The starting design was an 87-residue minibinder modelled against a globin from Acidihalobacter. It laid its helix against the globin's helices, paired one strand with a target loop, and ran its C-terminal tail along an earlier stretch of the target chain.

Target sequence: MRITAERIGLQAIRAIVHDFYANVRRDPVLGPRFETIIQDWPAHEAKLTHFWWGALGGPVYARYRYRVVDTHQLIDVESHEIERWLALFTDCLRARLPASEADEWLGRAHAMGGSLTQAVGCR

Starting binder: QMSFEEIERPSEDHRIFRLTMPSGEVFTLDLRFVDGIVNISIIDEDGRVIPARVRVSSDEPSEKYFGYAVFYAIMLIFGNSEPVELQ

Backbone model:
């Protein structure tokens, strides 16, 4: 059985990431937040494409590591903004992938945000 | 391979996680809940810090608002990091 990243394909992952950020930029809640932080959108999309490829099990294809750029800007959000982000992401997955693949990818995204729930023993 | 685990829990309101990226980078996520806010410190291997806050409803279960904070921390790594080519 091929790994999830290879079954979905890098081009599809890239297209979904692009669609997602197009939707984020148009969103009246999220757009203003991202526009103040992101100046090079193609570069940002490339980072997220690389991340999801790896999170879905794909072998590393970029020979670089991420190094935090020191910033003194405090960044605040509210939980409903995070929920809105997830809803837009879900829409992008469902628009381009068969239900089984979209659900598999979405499950990986939720596991990252939901792994804390399992770790604290609430279920 | 990407991994995520809780490595310390100094109190029910203070949780520390390790995130390992597929390319091998390691981040420490230090999360502290105080009065409706989860205070986040994302710490890379060199000690550089991304500070952030998530405003949550204090009526929500702690697992839910810490989950929001973890998810947001992952998103912030990509907003506040630049790729460094290894070749």
């Amino acid at each position: 059985m091929r790994i999830t990243a290879e079954r979905i394909g890098l081009q599809a992952i890239r297209a979904i990431v692009h669609d997602f950020y197009a939707n984020v930029r148009r969103d009246p809640v999220l757009g203003p937040r991202f526009e103040t932080i992101i100046q090079d959108w193609p570069a940002h999309e490339a980072k997220l494409t690389h991340f999801w490829w790896g999170a879905l099990g794909g072998p590393v294809y970029a020979r670089y590591r991420y190094r935090v750029v020191d910033t003194h800007q405090l960044i605040d959000v509210e939980s409903h903004e995070i929920e809105r982000w997830l809803a837009l992401f879900t829409d992008c997955l469902r628009a381009r992938l068969p239900a089984s693949e979209a659900d598999e990818w979405l499950g990986r995204a939720h596991a990252m945000g939901g792994s804390l729930t399992q770790a604290v023993g609430c279920r | 391979q990407m991994s995520f685990e809780e490595i310390e829990r100094p109190s029910e309101d203070h949780r520390i996680f390790r995130l390992t990226m597929p390319s091998g980078e390691v981040f420490t996520l230090d999360l502290r809940f105080v009065d409706g806010i989860v205070n986040i410190s994302i710490i890379d291997e060199d000690g550089r810090v991304i500070p952030a806050r998530v405003r949550v409803s204090s009526d929500e279960p702690s697992e839910k608002y810490f989950g929001y904070a973890v998810f947001y921390a992952i998103m912030l790594i990509f907003g506040n990091s630049e790729p460094v080519e290894l070749q």

Every structure and binding outcome here was computed, and none was measured. On the binder helix, Phe71, Ile74, Met75 and Phe78 met a hydrophobic surface that included the target's Phe51, Trp85 and Met112. Binder Arg53 and Arg55, on the fifth strand, made backbone hydrogen bonds to the target and salt bridges to its Asp76. Each variant below carried substitutions in the binder and was compared with the baseline, the best design up to that point.

The first variant combined P22F, Y72F and G79M, and was predicted to stabilize the complex. In a binder loop, Pro22 had touched only target Gly54, whereas phenylalanine also reached Phe51 and Ala55. On the helix, Phe72 spread from target Val77 to Ile75 and Asp76, while Met79 packed against target Ile37 and hydrogen-bonded through its backbone to Lys47. Added nonpolar contact plausibly helped, though no single substitution can take the credit. All three entered the baseline.

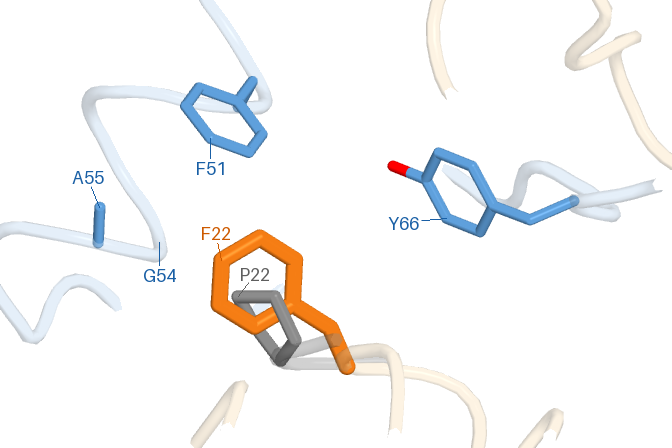
P22F beside target Phe51, Gly54 and Ala55, with the old side chain in gray, the new one in orange and target residues in blue. Here and below, any dashes link polar atoms that lie close in one sampled model; the text counts only contacts that most of the models share.

R53H, S57L and N80V together left predicted stability about the same, and were not kept. On the fifth strand, histidine gave up the salt bridge to target Asp76 but preserved the backbone bonds to Ile75 and Val77. The binder's loop residue Leu57 found no lasting partner, and Val80 on the helix exchanged packing against target Val68 for a backbone bond to Val69.

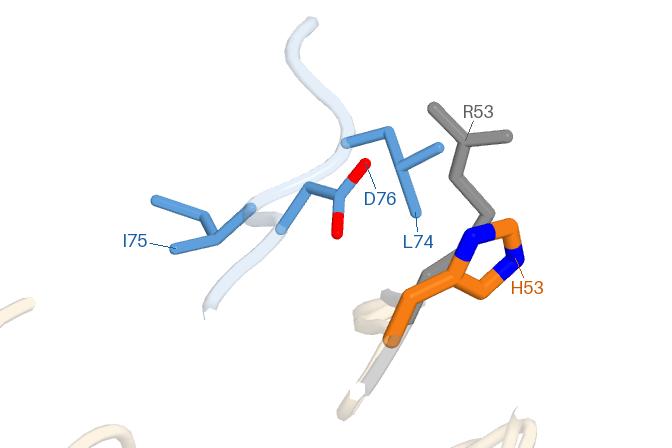
R53H with target Leu74, Ile75 and Asp76.

Combining R53K, R55L and N80M made little difference to the prediction, so the baseline stood. Both strand positions lost their salt bridges to the target's acidic Asp76 and Glu78 patch, yet their backbone pairing survived. Binder Met80 rested on target Val68 as asparagine had. The strand seemed to depend more on its backbone than on its charges.

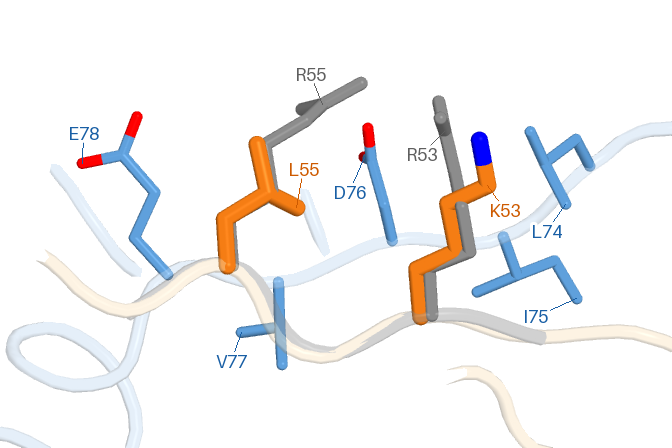
R55L and R53K along the target stretch from Leu74 to Glu78.

The variant with D44I and Y68F was predicted to be about as stable as the baseline and was set aside. Isoleucine on the fourth strand turned a glancing contact with target Val68 into proper packing. On the helix, removing the tyrosine hydroxyl cost a hydrogen bond to target Glu83, but the ring stayed against Ser79, Ile82 and Glu83.

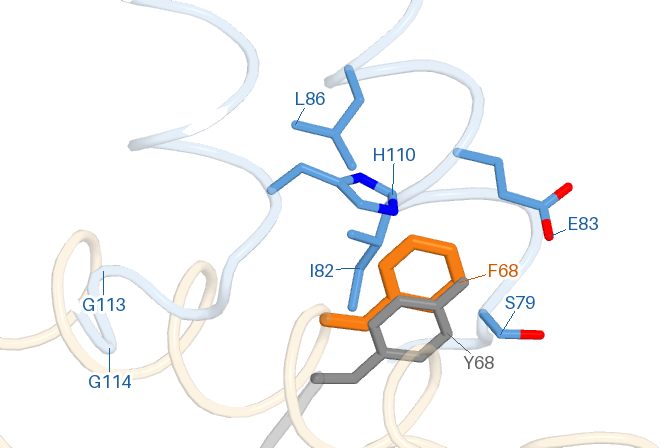
Y68F among target Ser79, Ile82, Glu83 and Leu86.

Next came F4L and F17Y, in the first and second strands, a pair predicted to stabilize the complex. Binder Phe4 had leaned on target Ala119, while leucine only grazed Met112 and Gly114. Binder Phe17 had touched target Leu116, while tyrosine had no consistent partner. These thinner contacts do not explain the gain. Both substitutions were carried forward.

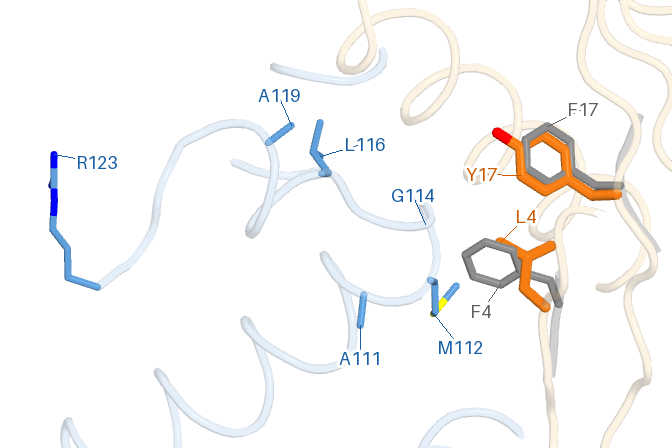
F4L and F17Y near target Met112, Gly114, Leu116 and Ala119.

S23I, R55K and P83S were predicted to destabilize the complex and were dropped. In its loop, binder Ser23 had hydrogen-bonded to the backbone of target Tyr64, which an isoleucine side chain cannot do; it lay against target Arg63 instead. Binder Lys55 lost the salt bridges to target Asp76 and Glu78, and Ser83 in the tail stayed on target Tyr64. Since leucine had been tolerated at position 55, the missing serine bond or a floppier tail may have mattered more.

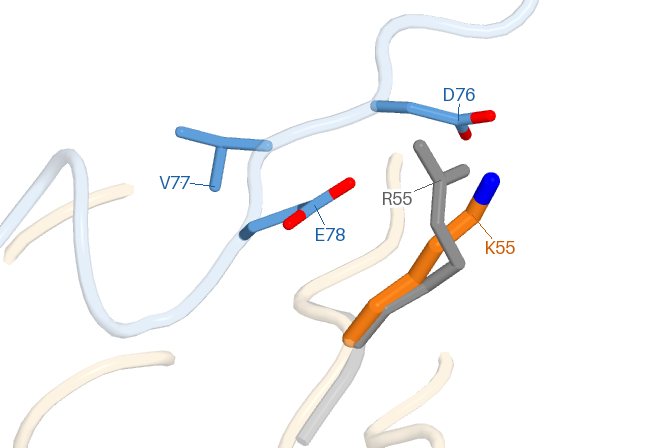
R55K facing target Asp76, Val77 and Glu78.

Pairing R53L with M75R destabilized the modelled complex, leaving the baseline in place. Leucine lost the salt bridge to target Asp76, and its backbone pairing slipped from target Ile75 and Val77 to Gln73 and Ile75. On the helix, Met75 had packed against target Trp85, whereas arginine met Phe51 and hydrogen-bonded to Tyr21. Either the shifted strand or a charge in such oily surroundings could account for the loss.

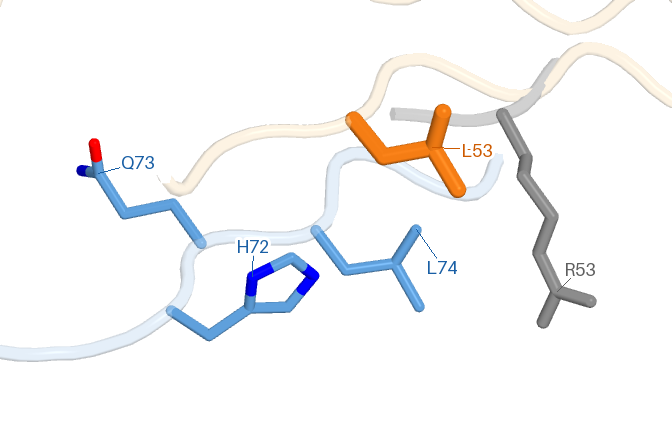
R53L near target His72, Gln73 and Leu74, with the old binder overlaid on the new pose.

With M75W and E82D, predicted stability hardly moved, and neither was retained. Tryptophan kept the helix's contact with target Trp85 and added Leu48, suggesting room for a large hydrophobic group. In the tail, Asp82 held the backbone bond to target Arg65 and gained a salt bridge to Arg67. The extra contacts brought no net benefit.

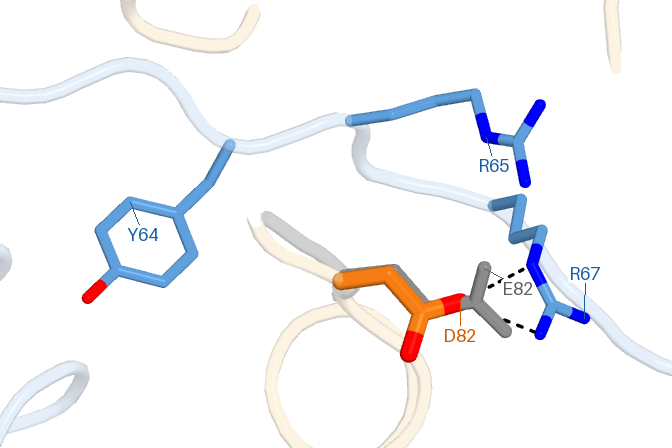
E82D alongside target Tyr64, Arg65 and Arg67.

A variant carrying A52K and G67Y was predicted to destabilize the complex and went no further. Ala52, on the fifth strand, had sat against target Ile75; lysine instead touched Leu74 and bonded to the backbone of Gln73. On the helix, tyrosine pressed on target Gly113, which glycine had only brushed. A bulky ring may fit poorly at such a close approach, though lost packing on target Ile75 is another candidate.

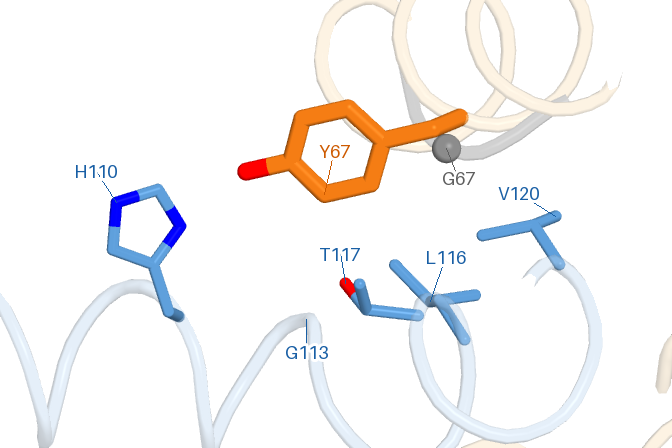
G67Y opposite target His110, Gly113 and Leu116.

F22V, R55Y and Y68R were predicted to destabilize the complex severely, and were discarded. Valine in the loop kept target Gly54 but lost Phe51 and Ala55. On the strand, Tyr55 traded its salt bridges for a hydrogen bond to target Asp76. On the helix, Arg68 formed a salt bridge with target Glu83 but no longer packed against Ile82. That charge pair may have been a poor replacement for an aromatic ring, although its effect was not isolated.

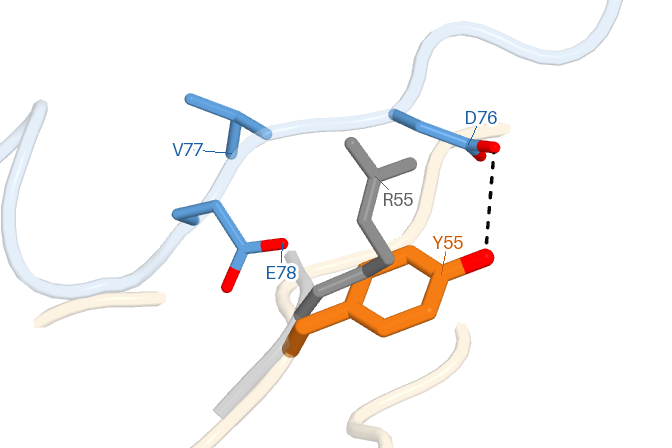
R55Y next to target Asp76, Val77 and Glu78.

M2L with F22P had no clear effect on predicted stability, so the baseline held. Near the binder's N-terminus, leucine covered target Phe51 and Met112 just as methionine had. The restored proline touched target Phe51 and Tyr66, letting go of Gly54 and Ala55. Phenylalanine at position 22 therefore looked dispensable, at least in this setting.

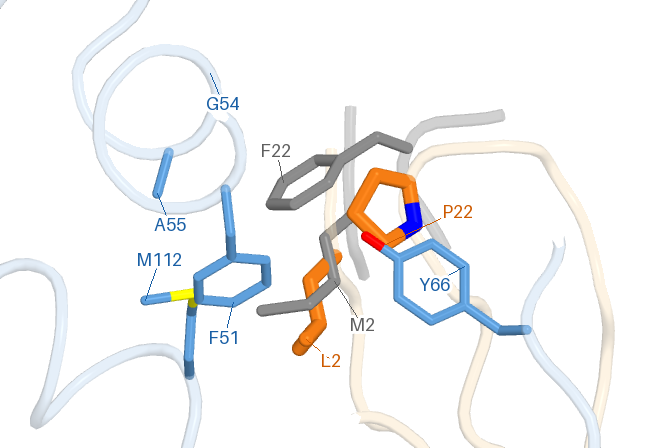
F22P and M2L around target Phe51, Gly54, Tyr66 and Met112.

The combination of V54I, F78I and M79P was predicted to be roughly neutral and was not adopted. On the strand, Ile54 matched valine's contacts with target Val77, Ser79 and Ile82. Near the end of the helix, Ile78 kept target Lys47, Leu48 and Phe51 but lost His44, while Pro79 retained only target His44. Both lost backbone bonds to target Lys47, perhaps offset by a new one between binder Pro51 and target Ile75.

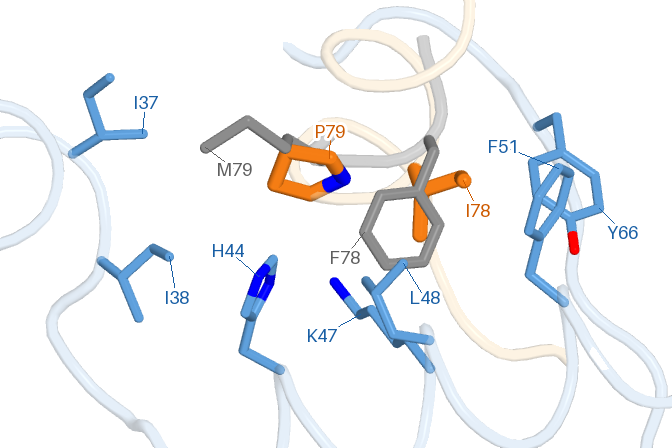
F78I and M79P among target Ile37, His44, Lys47, Leu48 and Phe51.

E25Q and R55Y neither stabilized nor destabilized the modelled complex appreciably, and the baseline stayed. Glutamine on the third strand kept the hydrogen bond to the backbone of target Tyr66 but lost touch with Arg65. Binder Tyr55 preserved the strand pairing without salt bridges. This suggests that R55Y alone did not cause the severe loss seen when it accompanied F22V and Y68R.

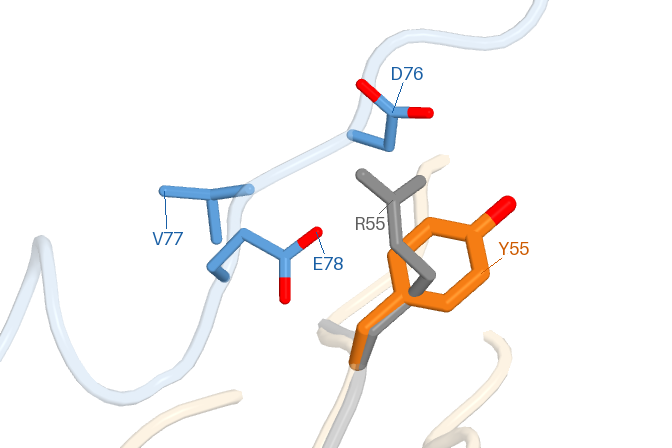
R55Y against the target segment from Asp76 to Glu78.

For F22L with E82D, the prediction was a destabilized complex, and the pair was left behind. Leucine in the loop reached target Gly54 but not Phe51 or Ala55, while Asp82 kept the tail's backbone bond to target Arg65. Elsewhere, binder Phe78 came away from target His44 and Lys47, and binder Met79 lost its bond to that lysine, so some of the cost may have been indirect.

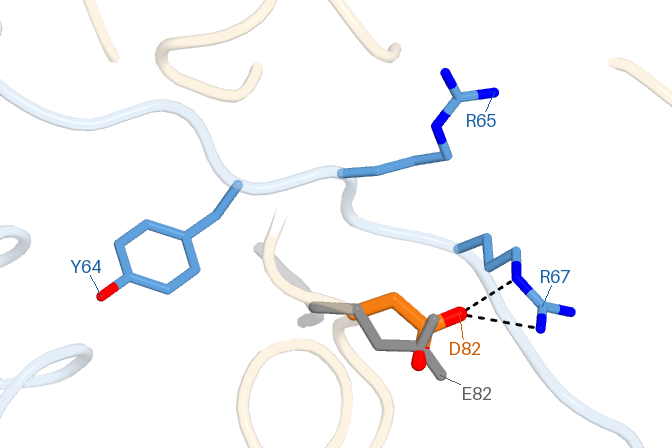
E82D with target Tyr64, Arg65 and Arg67.

Two helix substitutions, F72Y and F78I, were together predicted to stabilize the complex. Position 72 returned to its starting tyrosine, keeping target Val77 and releasing Ile75. Binder Ile78 held on to target Lys47, Leu48 and Phe51, without the His44 contact or the backbone bond to Lys47. A compact aliphatic side chain may fit this patch better, but F78I had also appeared in a neutral variant, so the credit belongs to the pair. Both joined the baseline.

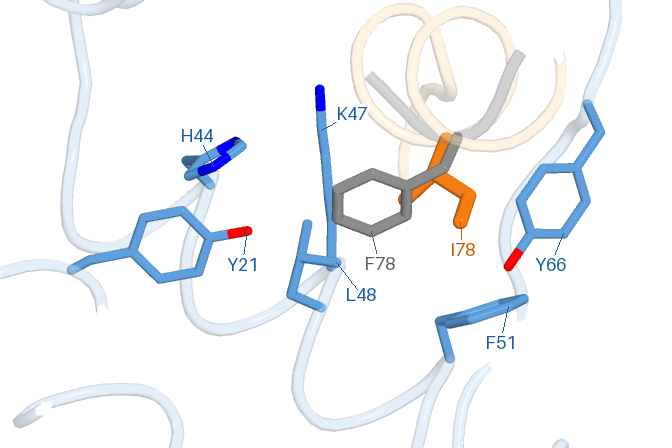
F78I beside target His44, Lys47, Leu48 and Phe51.

Y72M, M75F and I77F, all on the helix, were predicted to destabilize the complex and were not carried on. Met72 added target Ile75 to its Val77 contact, binder Phe75 moved from target Phe51 to Phe34 and His44, and binder Phe77 extended from target Tyr66 to Arg67 and Val68. The broader contacts leave the loss unexplained, although two new rigid rings might have strained the fit.

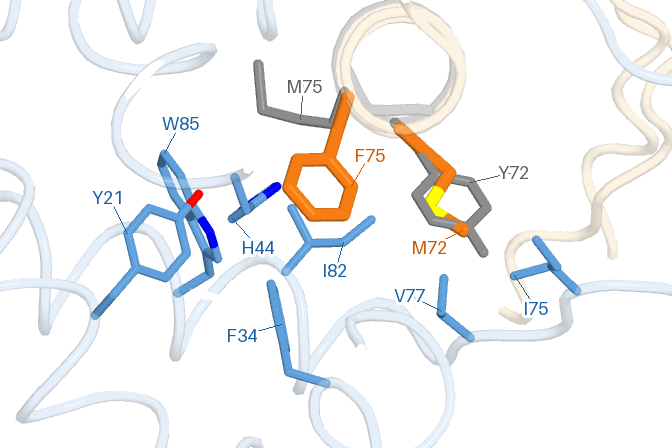
Y72M and M75F amid target Phe34, His44, Ile75 and Val77.

Predicted stability was essentially unchanged by E5N and P51S, which were not kept. Position 5, on the first strand, had no persistent target contact with either side chain. On the fifth strand, serine swapped proline's packing against target Leu74 for a backbone hydrogen bond to Ile75, apparently an even trade.

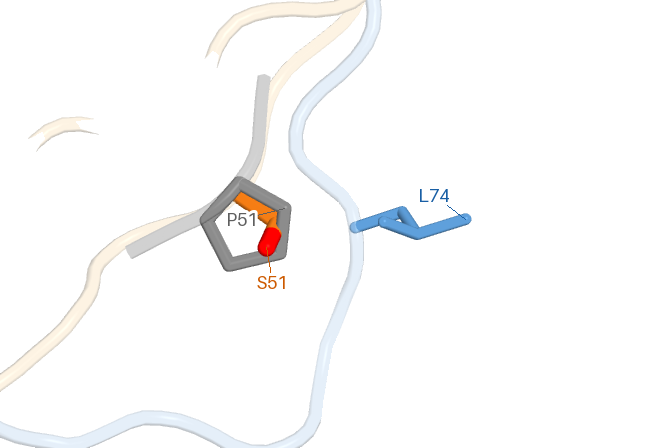
P51S next to target Leu74.

F22I and F66I left the complex about as stable as before in the prediction, and the baseline remained. Isoleucine in the loop kept target Gly54 and lost Phe51. On the helix, Phe66 had only skimmed target Gly113, and its replacement made no regular contact. Neither ring seemed essential here.

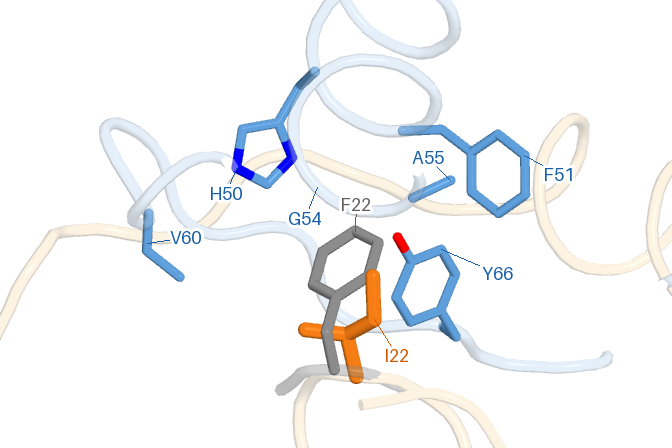
F22I near target Phe51, Gly54 and Ala55.

The best design overall was thus the baseline that emerged from F72Y and F78I. It differed from the start by F4L, F17Y, P22F, F78I and G79M, with position 72 back at tyrosine. Its complex was predicted to be far more stable than the starting one, and its interface was modelled with confidence.

Final binder: QMSLEEIERPSEDHRIYRLTMFSGEVFTLDLRFVDGIVNISIIDEDGRVIPARVRVSSDEPSEKYFGYAVFYAIMLIIMNSEPVELQ

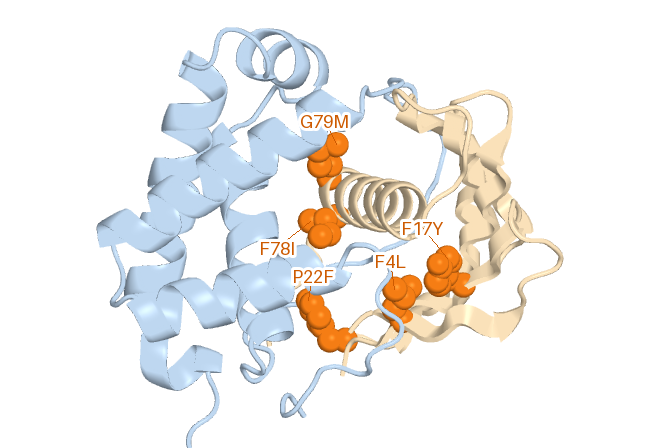
The whole final complex, with the target in pale blue, the binder in pale orange and side chains that differ from the start as orange spheres.

Against this target, the predictions favor a binder helix with a hydrophobic face. Binder Phe71, Ile74 and Met75 cover the target's Phe51, Trp85 and Met112 region, Ile78 sits on target Leu48 and Phe51, and Met79 reaches target Ile37 and His44. Aromatic rings appear to suit binder position 68, against target Ile82 and Glu83, and position 72, against target Val77.

They also favor intact backbone pairing, from binder positions 53 and 55 to target Val77 and Ser79, and from tail positions 82 and 84 to target Arg65 and Arg63. Binder position 54 accepts valine or isoleucine, and the salt bridges on either side of it appear optional. Position 22 carries phenylalanine in the best design, though other nonpolar residues gave mixed results.

The substitutions to avoid are inferred from variants with several changes at once: arginine at binder position 68 or 75, a bulky residue at 67, lysine at 52, added rings at both 75 and 77, and anything that pulls the paired strand out of register. Extra contacts alone were a poor guide to predicted stability.